Interviewer: The target is the DinB-like domain-containing protein from a Vulcanimicrobiota bacterium, and its sequence is: MSAARARARRYGLRVVFADLGDWAACELLAEYDARNREIRVNRRVAGSLRGTELRRFVDLAVAHELYHHREAIGEVRRLEKRSEREAAADAFALTVVALQ
The binder is a nanobody, and its starting sequence is: QVQLVESGGGLVQAGGSLRLSCAASRRTEVLNAIAWFRQAPGKEREFVAKIRLLGGGTTYGDSVKGRFTISRDKGKNTVYLQMDSLKPEDTAVYYCAARRLFRKRPGENAYDYWGQGTQVTVSS

Computed backbone of the complex, before any changes:
Amino acid sequence: MSAARARARRYGLRVVFADLGDWAACELLAEYDARNREIRVNRRVAGSLRGTELRRFVDLAVAHELYHHREAIGEVRRLEKRSEREAAADAFALTVVALQ
Amino acid sequence: QVQLVESGGGLVQAGGSLRLSCAASRRTEVLNAIAWFRQAPGKEREFVAKIRLLGGGTTYGDSVKGRFTISRDKGKNTVYLQMDSLKPEDTAVYYCAARRLFRKRPGENAYDYWGQGTQVTVSS
Repeated sequence: MSAARARARRYGLRVVFADLGDWAACELLAEYDARNREIRVNRRVAGSLRGTELRRFVDLAVAHELYHHREAIGEVRRLEKRSEREAAADAFALTVVALQ
Repeated sequence: QVQLVESGGGLVQAGGSLRLSCAASRRTEVLNAIAWFRQAPGKEREFVAKIRLLGGGTTYGDSVKGRFTISRDKGKNTVYLQMDSLKPEDTAVYYCAARRLFRKRPGENAYDYWGQGTQVTVSS
């Protein structure tokens, strides 16, 4: 189990694959659902990848959305601008994936 | 923040070749695609080529298909545009652009970061 998925499990989050639309048209690549305690990874994107690239995408996606869970539970400060929050989520994801 | 630096531009005769490079540095964000665009004076910016960093898929503009090839090195920090069979109409400033993986704003080819450009001049 990857470090990103193991971390999500420790927070009590499920990771599922769902059809989130065509990512090439700027639809969702992944999403965090606080109510259902769930990280959804876009099945269309995952289905187009194999091997190491698939694992990297899933790990980055899970870690990115896990950061938003950490914001929601107050573990990290929620920055005012959405662009800043997304950049912080990306930075967190790169750190998590680099530790594997 | 992602910093993009283009290089490899210059003056070349029609029929010749050039290879442009786009180096992505200071990467604090996850990227989905790197693309080349070009703009001649007084004209709209034109899509040239893109490579998806997940899966390696490539896409080309109609005016350059069969003549240009986009690729990246094994280190994955540099993307190249090999331009063969150059024509005077390829004369333009060529820009490298990068799209974030988790970009949620509309736009099929919306790009978050842009380089400063490199001039390509093709003489007849």
Where on the target does it sit?

Designer: On a patch built mostly from helices, with a strand and some loops at its edge. Greasy target residues such as Leu29, Phe57, Leu60 and Leu94 lie among charged ones: Glu27, Glu65, Glu86 and Asp90 are acidic, Arg56 and Arg82 basic. The nanobody's Phe102 packs against Leu29, Leu60, Ala61 and His64, while its Arg100 forms a salt bridge with Asp90. Binder numbers simply count along the chain. Everything said here about structure and binding comes from computer predictions, not from measurements.

Interviewer: The first variant is Gly55Arg+Leu101Tyr. What do the old residues do?

Designer: Gly55, in CDR2, makes a hydrogen bond from its backbone to the target's Glu53. Leu101, in CDR3, packs against the target's Leu29. The double variant is predicted to bind worse than the starting design. The model doesn't settle on a placement for either new side chain, so the contacts can't explain the drop. One possibility is that tyrosine, larger and more polar, suits the spot by Leu29 less well than leucine.

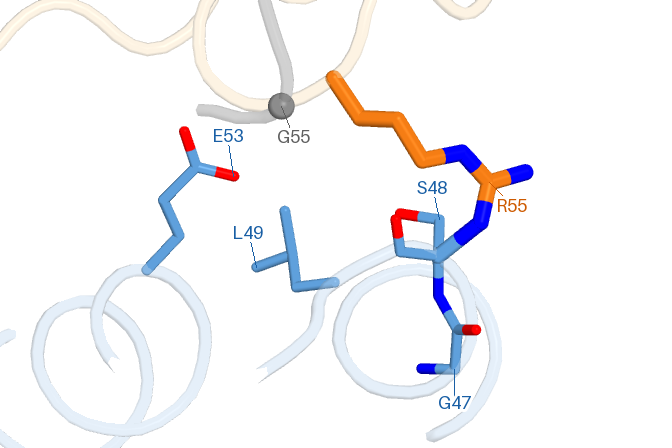
Close-up of Gly55Arg with the target's Gly47, Ser48, Leu49 and Glu53; the old side chain is gray, the new one orange and the target's residues blue. In every panel, a dashed line is a polar contact in that particular model; the text goes by what most predictions agree on, which may be fewer bonds.

Interviewer: Next comes Arg52Phe+Leu101Ile, again on the starting design.

Designer: Arg52, in CDR2, lies against the target's Trp23, and Leu101 is the residue that meets Leu29. Computed binding goes down. Neither replacement has a trustworthy position, and the two mutations can't be separated. Losing the positive charge at 52 may matter, since this target surface has several acids.

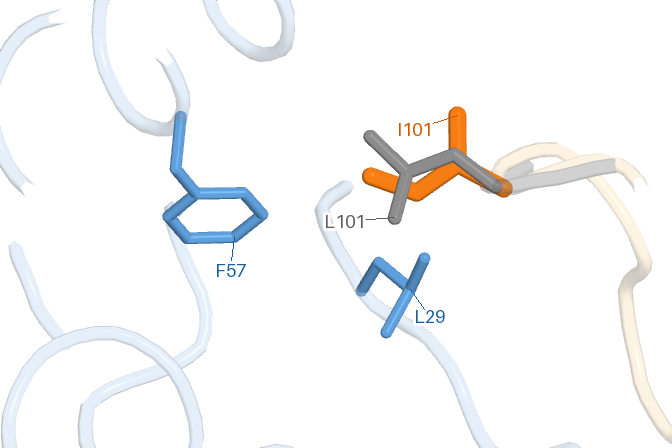
Close-up of Leu101Ile, laid onto the earlier design's pose, with the target's Leu29 and Phe57.

Interviewer: Then a single mutation, Val30Met. What is Val30 touching?

Designer: Val30, in CDR1, packs on the target's Leu60 and Leu94. Methionine is predicted to strengthen binding, so this variant becomes the current lead. Met30 keeps both contacts and adds Asp90. Nearby, the binder's Glu29 now packs on Leu94, and Arg100 gains a salt bridge with Glu86. The likely reason is size: methionine is a longer nonpolar side chain that can cover more of this surface.

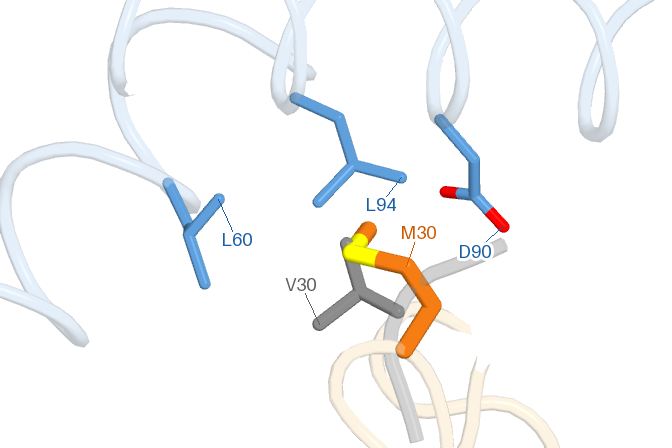
Close-up of Val30Met with the target's Leu60, Asp90 and Leu94.

Interviewer: On that lead, Arg52Phe+Arg105Lys.

Designer: Arg52 now packs on the target's Trp23 and Ala24, while Arg105, in CDR3, has no steady contact. The pair is a poorer predicted binder than the current lead. No reliable contacts can be read for Phe52 or Lys105. Because Lys105 keeps its positive charge, the loss of charge at 52 is the likelier problem, though no variant isolates it.

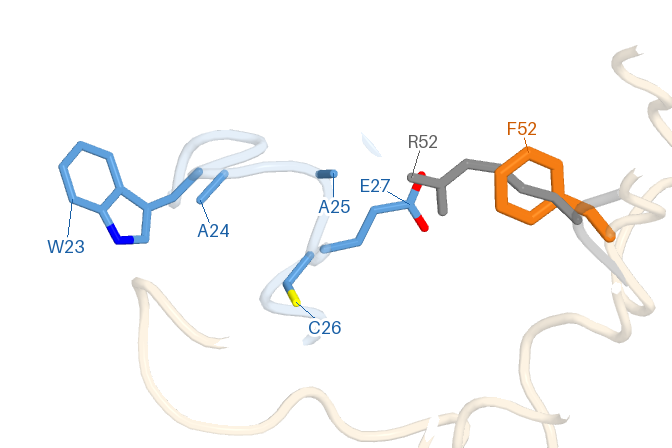
Close-up of Arg52Phe with the target's Trp23, Ala24, Ala25, Cys26 and Glu27.

Interviewer: And Lys50Tyr+Arg99Pro?

Designer: Lys50, in CDR2, uses its side chain to hydrogen-bond to the backbone of the target's Ala24. Arg99, in CDR3, packs on Cys26. This variant scores far below the current lead in the predictions. The new residues can't be placed with any certainty. Both mutations remove a positive charge close to the target's Glu27, which probably hurts, but the share of each is unknown.

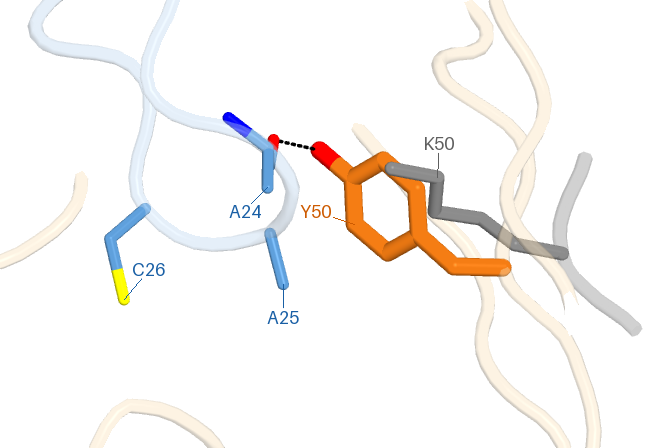
Close-up of Lys50Tyr with the target's Ala24, Ala25 and Cys26.

Interviewer: Now two aromatics in CDR1: Arg27Tyr+Glu29Trp.

Designer: Arg27 makes only marginal contact with the target's Ala87, Asp90, Ala91 and Leu94, and Glu29 packs on Leu94. Predicted binding falls sharply. The modelled positions of Tyr27 and Trp29 are too uncertain to interpret. Two charged side chains give way to bulky rings, and the bulk may disturb the neighbouring Met30, but that is only a guess.

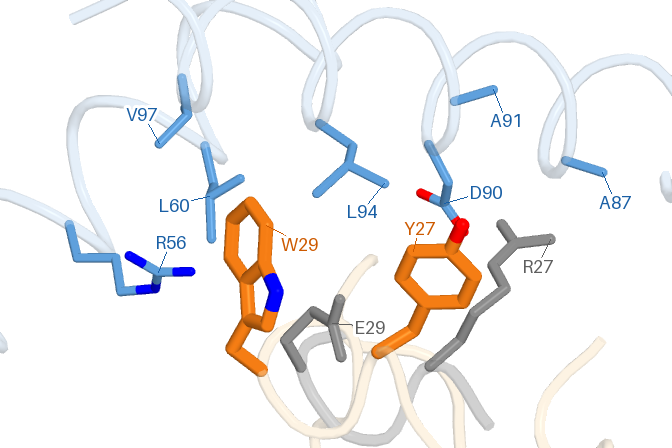
Close-up of Arg27Tyr and Glu29Trp with the target's Arg56, Leu60, Ala87, Asp90, Ala91, Leu94 and Val97.

Interviewer: Phe102 looks central. What about Phe102Leu?

Designer: Phe102, in CDR3, packs on the target's Leu29, Leu60, Ala61 and His64. With leucine there, the variant is predicted to bind much worse than the current lead. Leu102 has no dependable placement. Leucine is nonpolar too, but it is smaller and lacks the aromatic ring, so it probably fills this spot poorly.

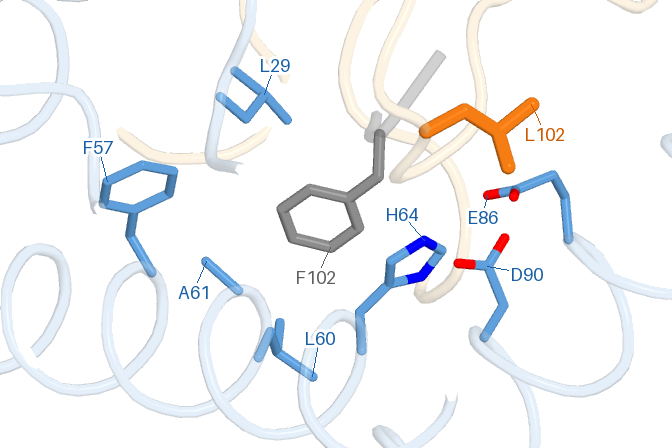
Close-up of Phe102Leu with the target's Leu29, Phe57, Leu60, Ala61, His64, Glu86 and Asp90.

Interviewer: Phe102Ile is the next variant at that position.

Designer: The residue being replaced has the same four partners: Leu29, Leu60, Ala61 and His64. Isoleucine also brings a large drop in computed binding. Its contacts can't be read either. It shares leucine's shortcomings, being smaller than phenylalanine and not aromatic.

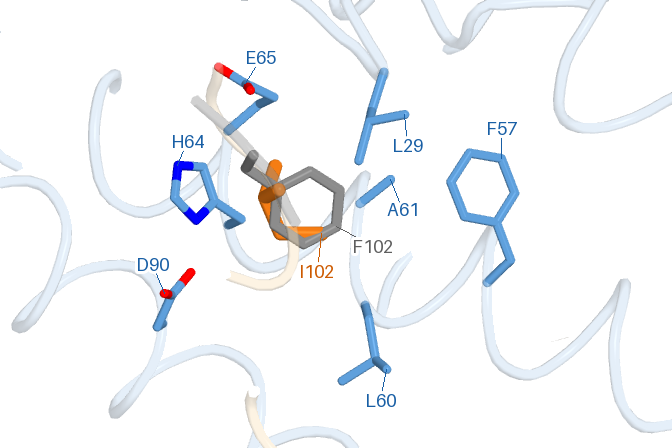
Close-up of Phe102Ile with the target's Leu29, Phe57, Leu60, Ala61, His64, Glu65 and Asp90.

Interviewer: Then Phe102Trp, which keeps an aromatic ring.

Designer: It does, and it offers the same four target residues a larger surface. Even so, it is a far poorer predicted binder than the current lead. The model gives no firm position for Trp102. Taken with the two previous variants, this suggests that size matters in both directions: smaller side chains lose out, and so does a bigger aromatic one.

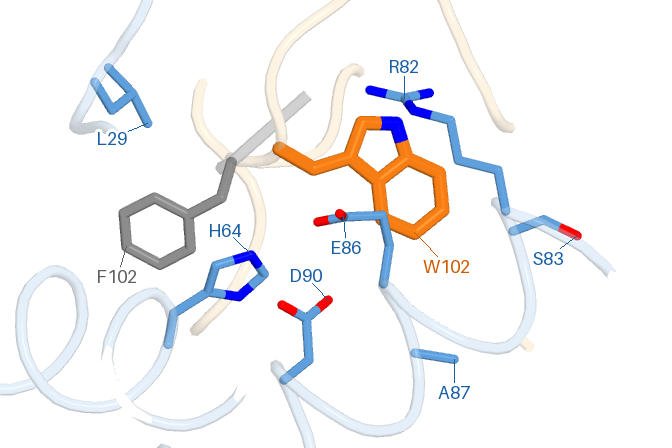
Close-up of Phe102Trp with the target's Leu29, His64, Arg82, Ser83, Glu86, Ala87 and Asp90.

Interviewer: Back to CDR2, with a partner in CDR1: Ala33Asn+Gly55Leu.

Designer: Ala33 has no steady target contact, and Gly55 offers only its backbone hydrogen bond to Glu53. The pair is predicted to bind far better, and it becomes the current lead. Leu55 packs on the target's Trp23, Val45 and Leu49, Asn33 just grazes Cys26, and Phe102 adds Ala30. There are costs: the Gly55 hydrogen bond goes, as do Leu54's contact with Glu53 and Arg100's links to Glu86. A nonpolar side chain meeting a nonpolar patch is the likely gain, though the two mutations aren't tested apart.

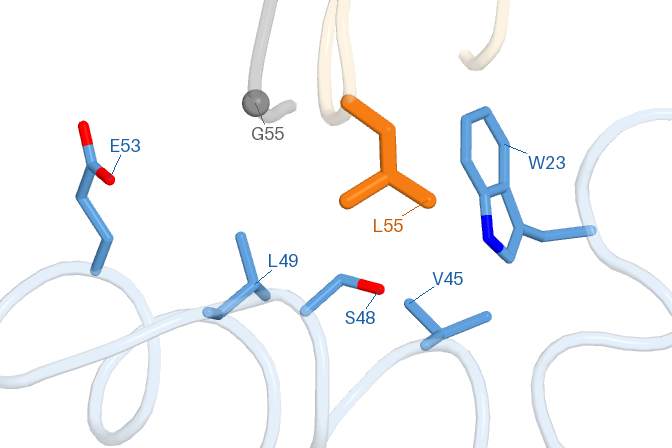
Close-up of Gly55Leu with the target's Trp23, Val45, Ser48, Leu49 and Glu53.

Interviewer: Next, Asn32Leu+Ala110Gly.

Designer: Asn32, in CDR1, makes slight contact with the target's Leu29, and Ala110, in CDR3, has no steady contact. Computed binding goes down. Neither new residue touches the target steadily, and Phe102 loses Ala30. Yet Arg100 regains a hydrogen bond to the backbone of Glu86, Arg105 packs on Arg82, and the binder's Glu108 forms a salt bridge with Arg82. The contacts therefore don't account for the result.

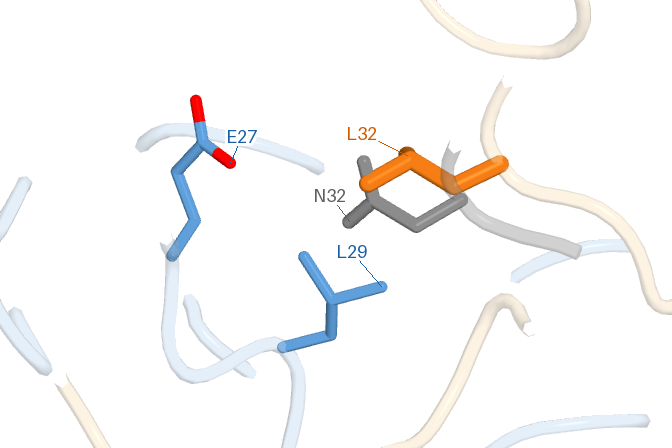
Close-up of Asn32Leu with the target's Glu27 and Leu29.

Interviewer: What about Asn32Leu alone?

Designer: That tests the loss of Asn32's light touch on Leu29 without the glycine. The single mutation is still predicted to weaken binding, so leucine at 32 is enough to cause a loss. Leu32 makes no steady contact. It may simply expose a greasy side chain that the target doesn't cover.

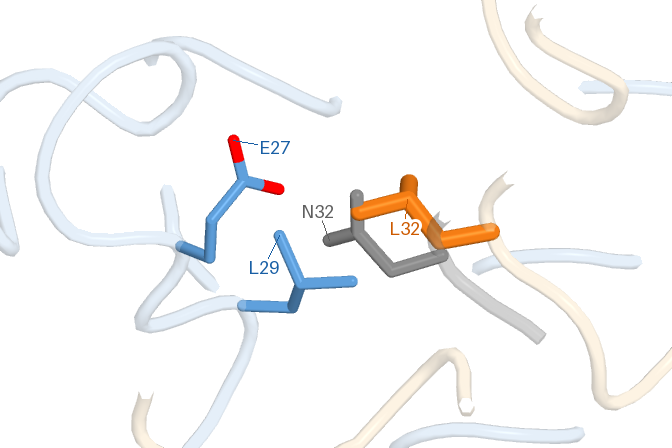
Close-up of Asn32Leu, as a single mutation, with the target's Glu27 and Leu29.

Interviewer: Now Arg52Gly+Phe102Glu.

Designer: Arg52's side chain hydrogen-bonds to the backbone of the target's Ala24. Phe102 packs on Leu29, Ala30, Phe57, Leu60, Ala61 and His64. The variant lands far below the current lead in predicted binding. Neither replacement is placed reliably. A negative charge among largely nonpolar neighbours is a plausible cause, but losing Arg52 could contribute.

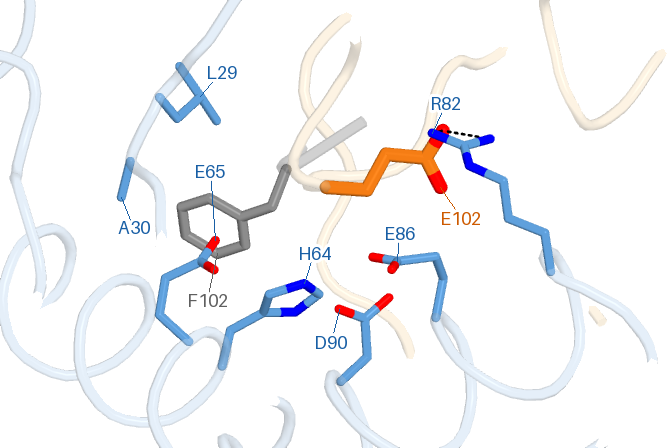
Close-up of Phe102Glu with the target's Leu29, Ala30, His64, Glu65, Arg82, Glu86 and Asp90.

Interviewer: And Lys50Gly+Arg52Tyr?

Designer: In this lead Lys50 only brushes the target's Cys26, while Arg52 keeps its hydrogen bond to the backbone of Ala24. Again the predicted loss is large. Tyr52 does well on paper: it packs on Trp23 and Ala24 and still hydrogen-bonds to Ala24's backbone. Gly50 touches nothing steadily, and the binder's Lys104 loses its salt bridge with Glu65, while Glu108 gains one with Arg82. Removing two positive charges near an acidic stretch may outweigh what the tyrosine offers.

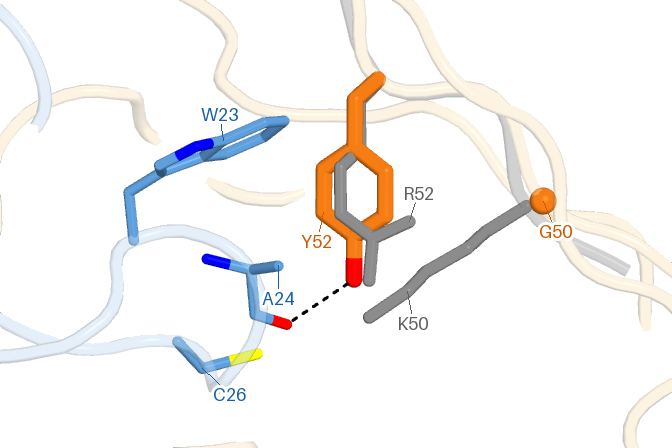
Close-up of Lys50Gly and Arg52Tyr with the target's Trp23, Ala24 and Cys26.

Interviewer: Asn32Asp+Leu55Met is next.

Designer: Asn32 has its faint contact with Leu29, and Leu55 packs on Trp23, Val45 and Leu49. This variant is predicted to bind worse than the current lead. Met55 keeps Trp23 and Val45 but misses Leu49, Asp32 only skims Trp23, and Phe102 loses Ala30. The thinner nonpolar contact fits the drop, though the new charge at 32 could share the blame.

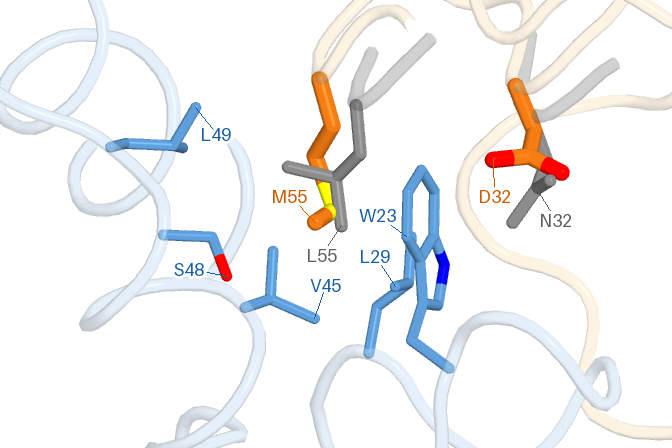
Close-up of Asn32Asp and Leu55Met with the target's Trp23, Leu29, Val45, Ser48 and Leu49.

Interviewer: Then two new acids in CDR3, Arg103Glu+Asn109Glu.

Designer: Arg103 has a slight contact with the target's Leu28, and Asn109 has none that is steady. The pair is a better predicted binder and takes over as the current lead. Glu103 forms a salt bridge with the target's Arg82. Elsewhere, Lys50 and Arg99 both pair with Glu27, and Arg100 packs on Ala87. Glu109 still touches nothing steadily. Opposite charges meeting at 103 is the likeliest reason, but the mutations come together.

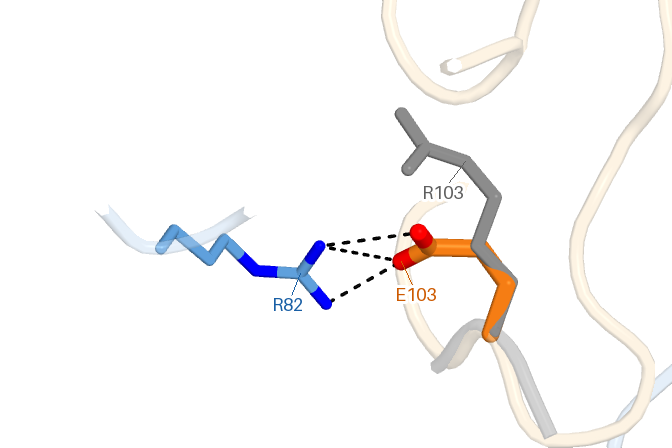
Close-up of Arg103Glu with the target's Arg82.

Interviewer: On this lead, Met30Leu+Phe102Trp.

Designer: Met30 packs on Leu60, Asp90 and Leu94, and Phe102 on Leu29, Ala30, Phe57, Leu60, Ala61 and His64. Predicted binding drops heavily. Leu30 loses Leu60, yet Trp102 touches the same six residues as phenylalanine did. A contact list can hide a poor fit, and tryptophan at 102 also does badly alone in an earlier lead. How much Leu30 adds is unclear.

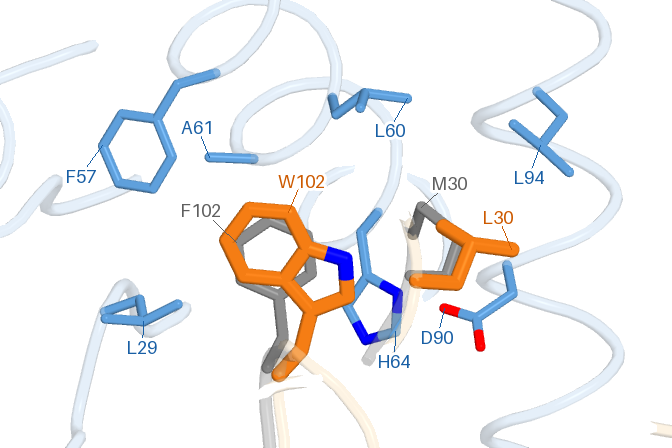
Close-up of Met30Leu and Phe102Trp with the target's Leu29, Phe57, Leu60, Ala61, His64, Asp90 and Leu94.

Interviewer: Asn32Glu+Leu55Trp?

Designer: Asn32 lightly touches Glu27 and Leu29, and Leu55 packs on Val45, Ser48 and Leu49. The double variant scores below the current lead in the predictions. Trp55 looks busy, packing on Trp23, Val45 and Leu49 and hydrogen-bonding to Ser48, so lost contact there isn't the explanation. Glu32 only grazes Leu29, and its negative charge may be unwelcome near the target's Glu27.

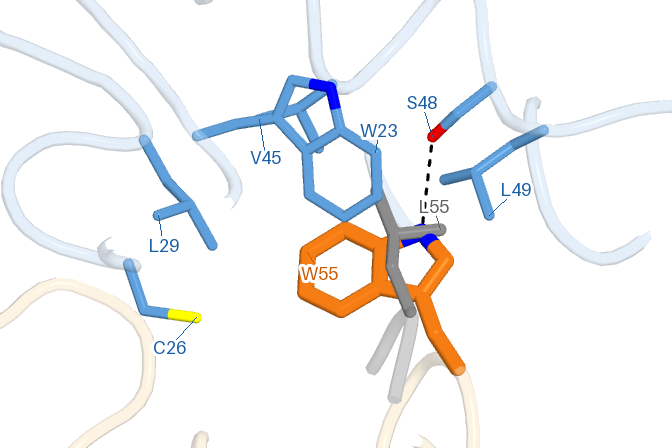
Close-up of Leu55Trp with the target's Trp23, Cys26, Leu29, Val45, Ser48 and Leu49.

Interviewer: And Leu54Tyr, by itself?

Designer: Leu54, in CDR2, packs on the target's Leu49 and Phe57. Tyrosine is predicted to weaken binding. Tyr54 packs on the same two residues, so the contacts don't show why. Its extra bulk or its polar hydroxyl may sit less comfortably in this nonpolar spot.

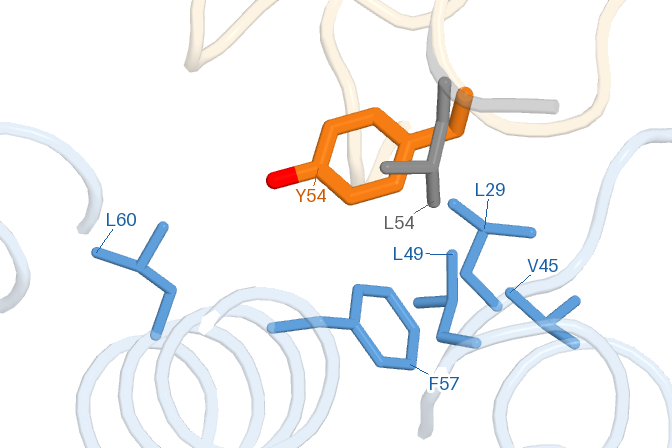
Close-up of Leu54Tyr with the target's Leu29, Val45, Leu49, Phe57 and Leu60.

Interviewer: So which design ends up best?

Designer: The one carrying Val30Met, Ala33Asn, Gly55Leu, Arg103Glu and Asn109Glu. It is predicted to bind far better than the starting design, and its modelled interface is confident.
Its sequence is: QVQLVESGGGLVQAGGSLRLSCAASRRTEMLNNIAWFRQAPGKEREFVAKIRLLLGGTTYGDSVKGRFTISRDKGKNTVYLQMDSLKPEDTAVYYCAARRLFEKRPGEEAYDYWGQGTQVTVSS

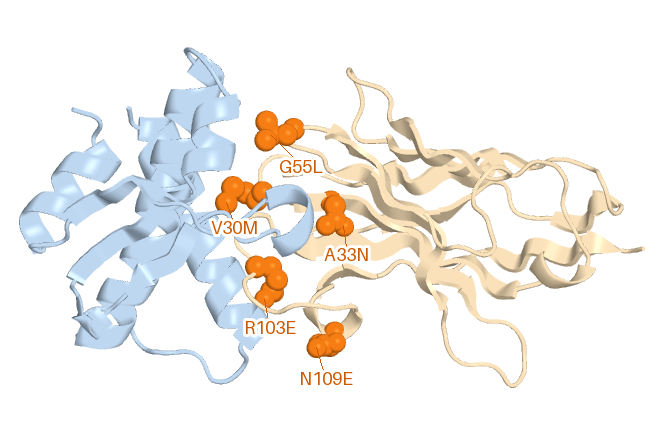
The whole final complex, with the target pale blue, the binder pale orange and the side chains that differ from the start shown as orange spheres.

Interviewer: What does this target want from a binder?

Designer: The predictions favor a phenylalanine at 102, set among Leu29, Ala30, Phe57, Leu60, Ala61 and His64. Leucine, isoleucine and tryptophan each fail badly there as single mutations, so neither smaller nor larger will do. Around it, nonpolar side chains suit 30, 54, 55 and 101. Methionine beats valine at 30, and leucine beats tyrosine at 54. Leucine at 55 looks good, but it arrives with Asn33, and its methionine and tryptophan replacements are tested only alongside changes at 32. Leu101 is likewise replaced only in pairs.

Charge should mirror the target. Basic residues at 50 and 99 face Glu27, Arg100 pairs with Asp90, and Lys104 with Glu65. Arg52 also seems worth keeping, since every variant that replaces it is predicted to bind worse, though always with a second mutation. An acid at 103 can answer Arg82.

What to avoid is changing Phe102, stripping positive charge from the side facing Glu27, and putting leucine at 32. Acids at 32 are doubtful too, though never tested alone. And a longer contact list is no guarantee: Tyr52 and Trp55 both make good-looking contacts in variants that are predicted to bind worse.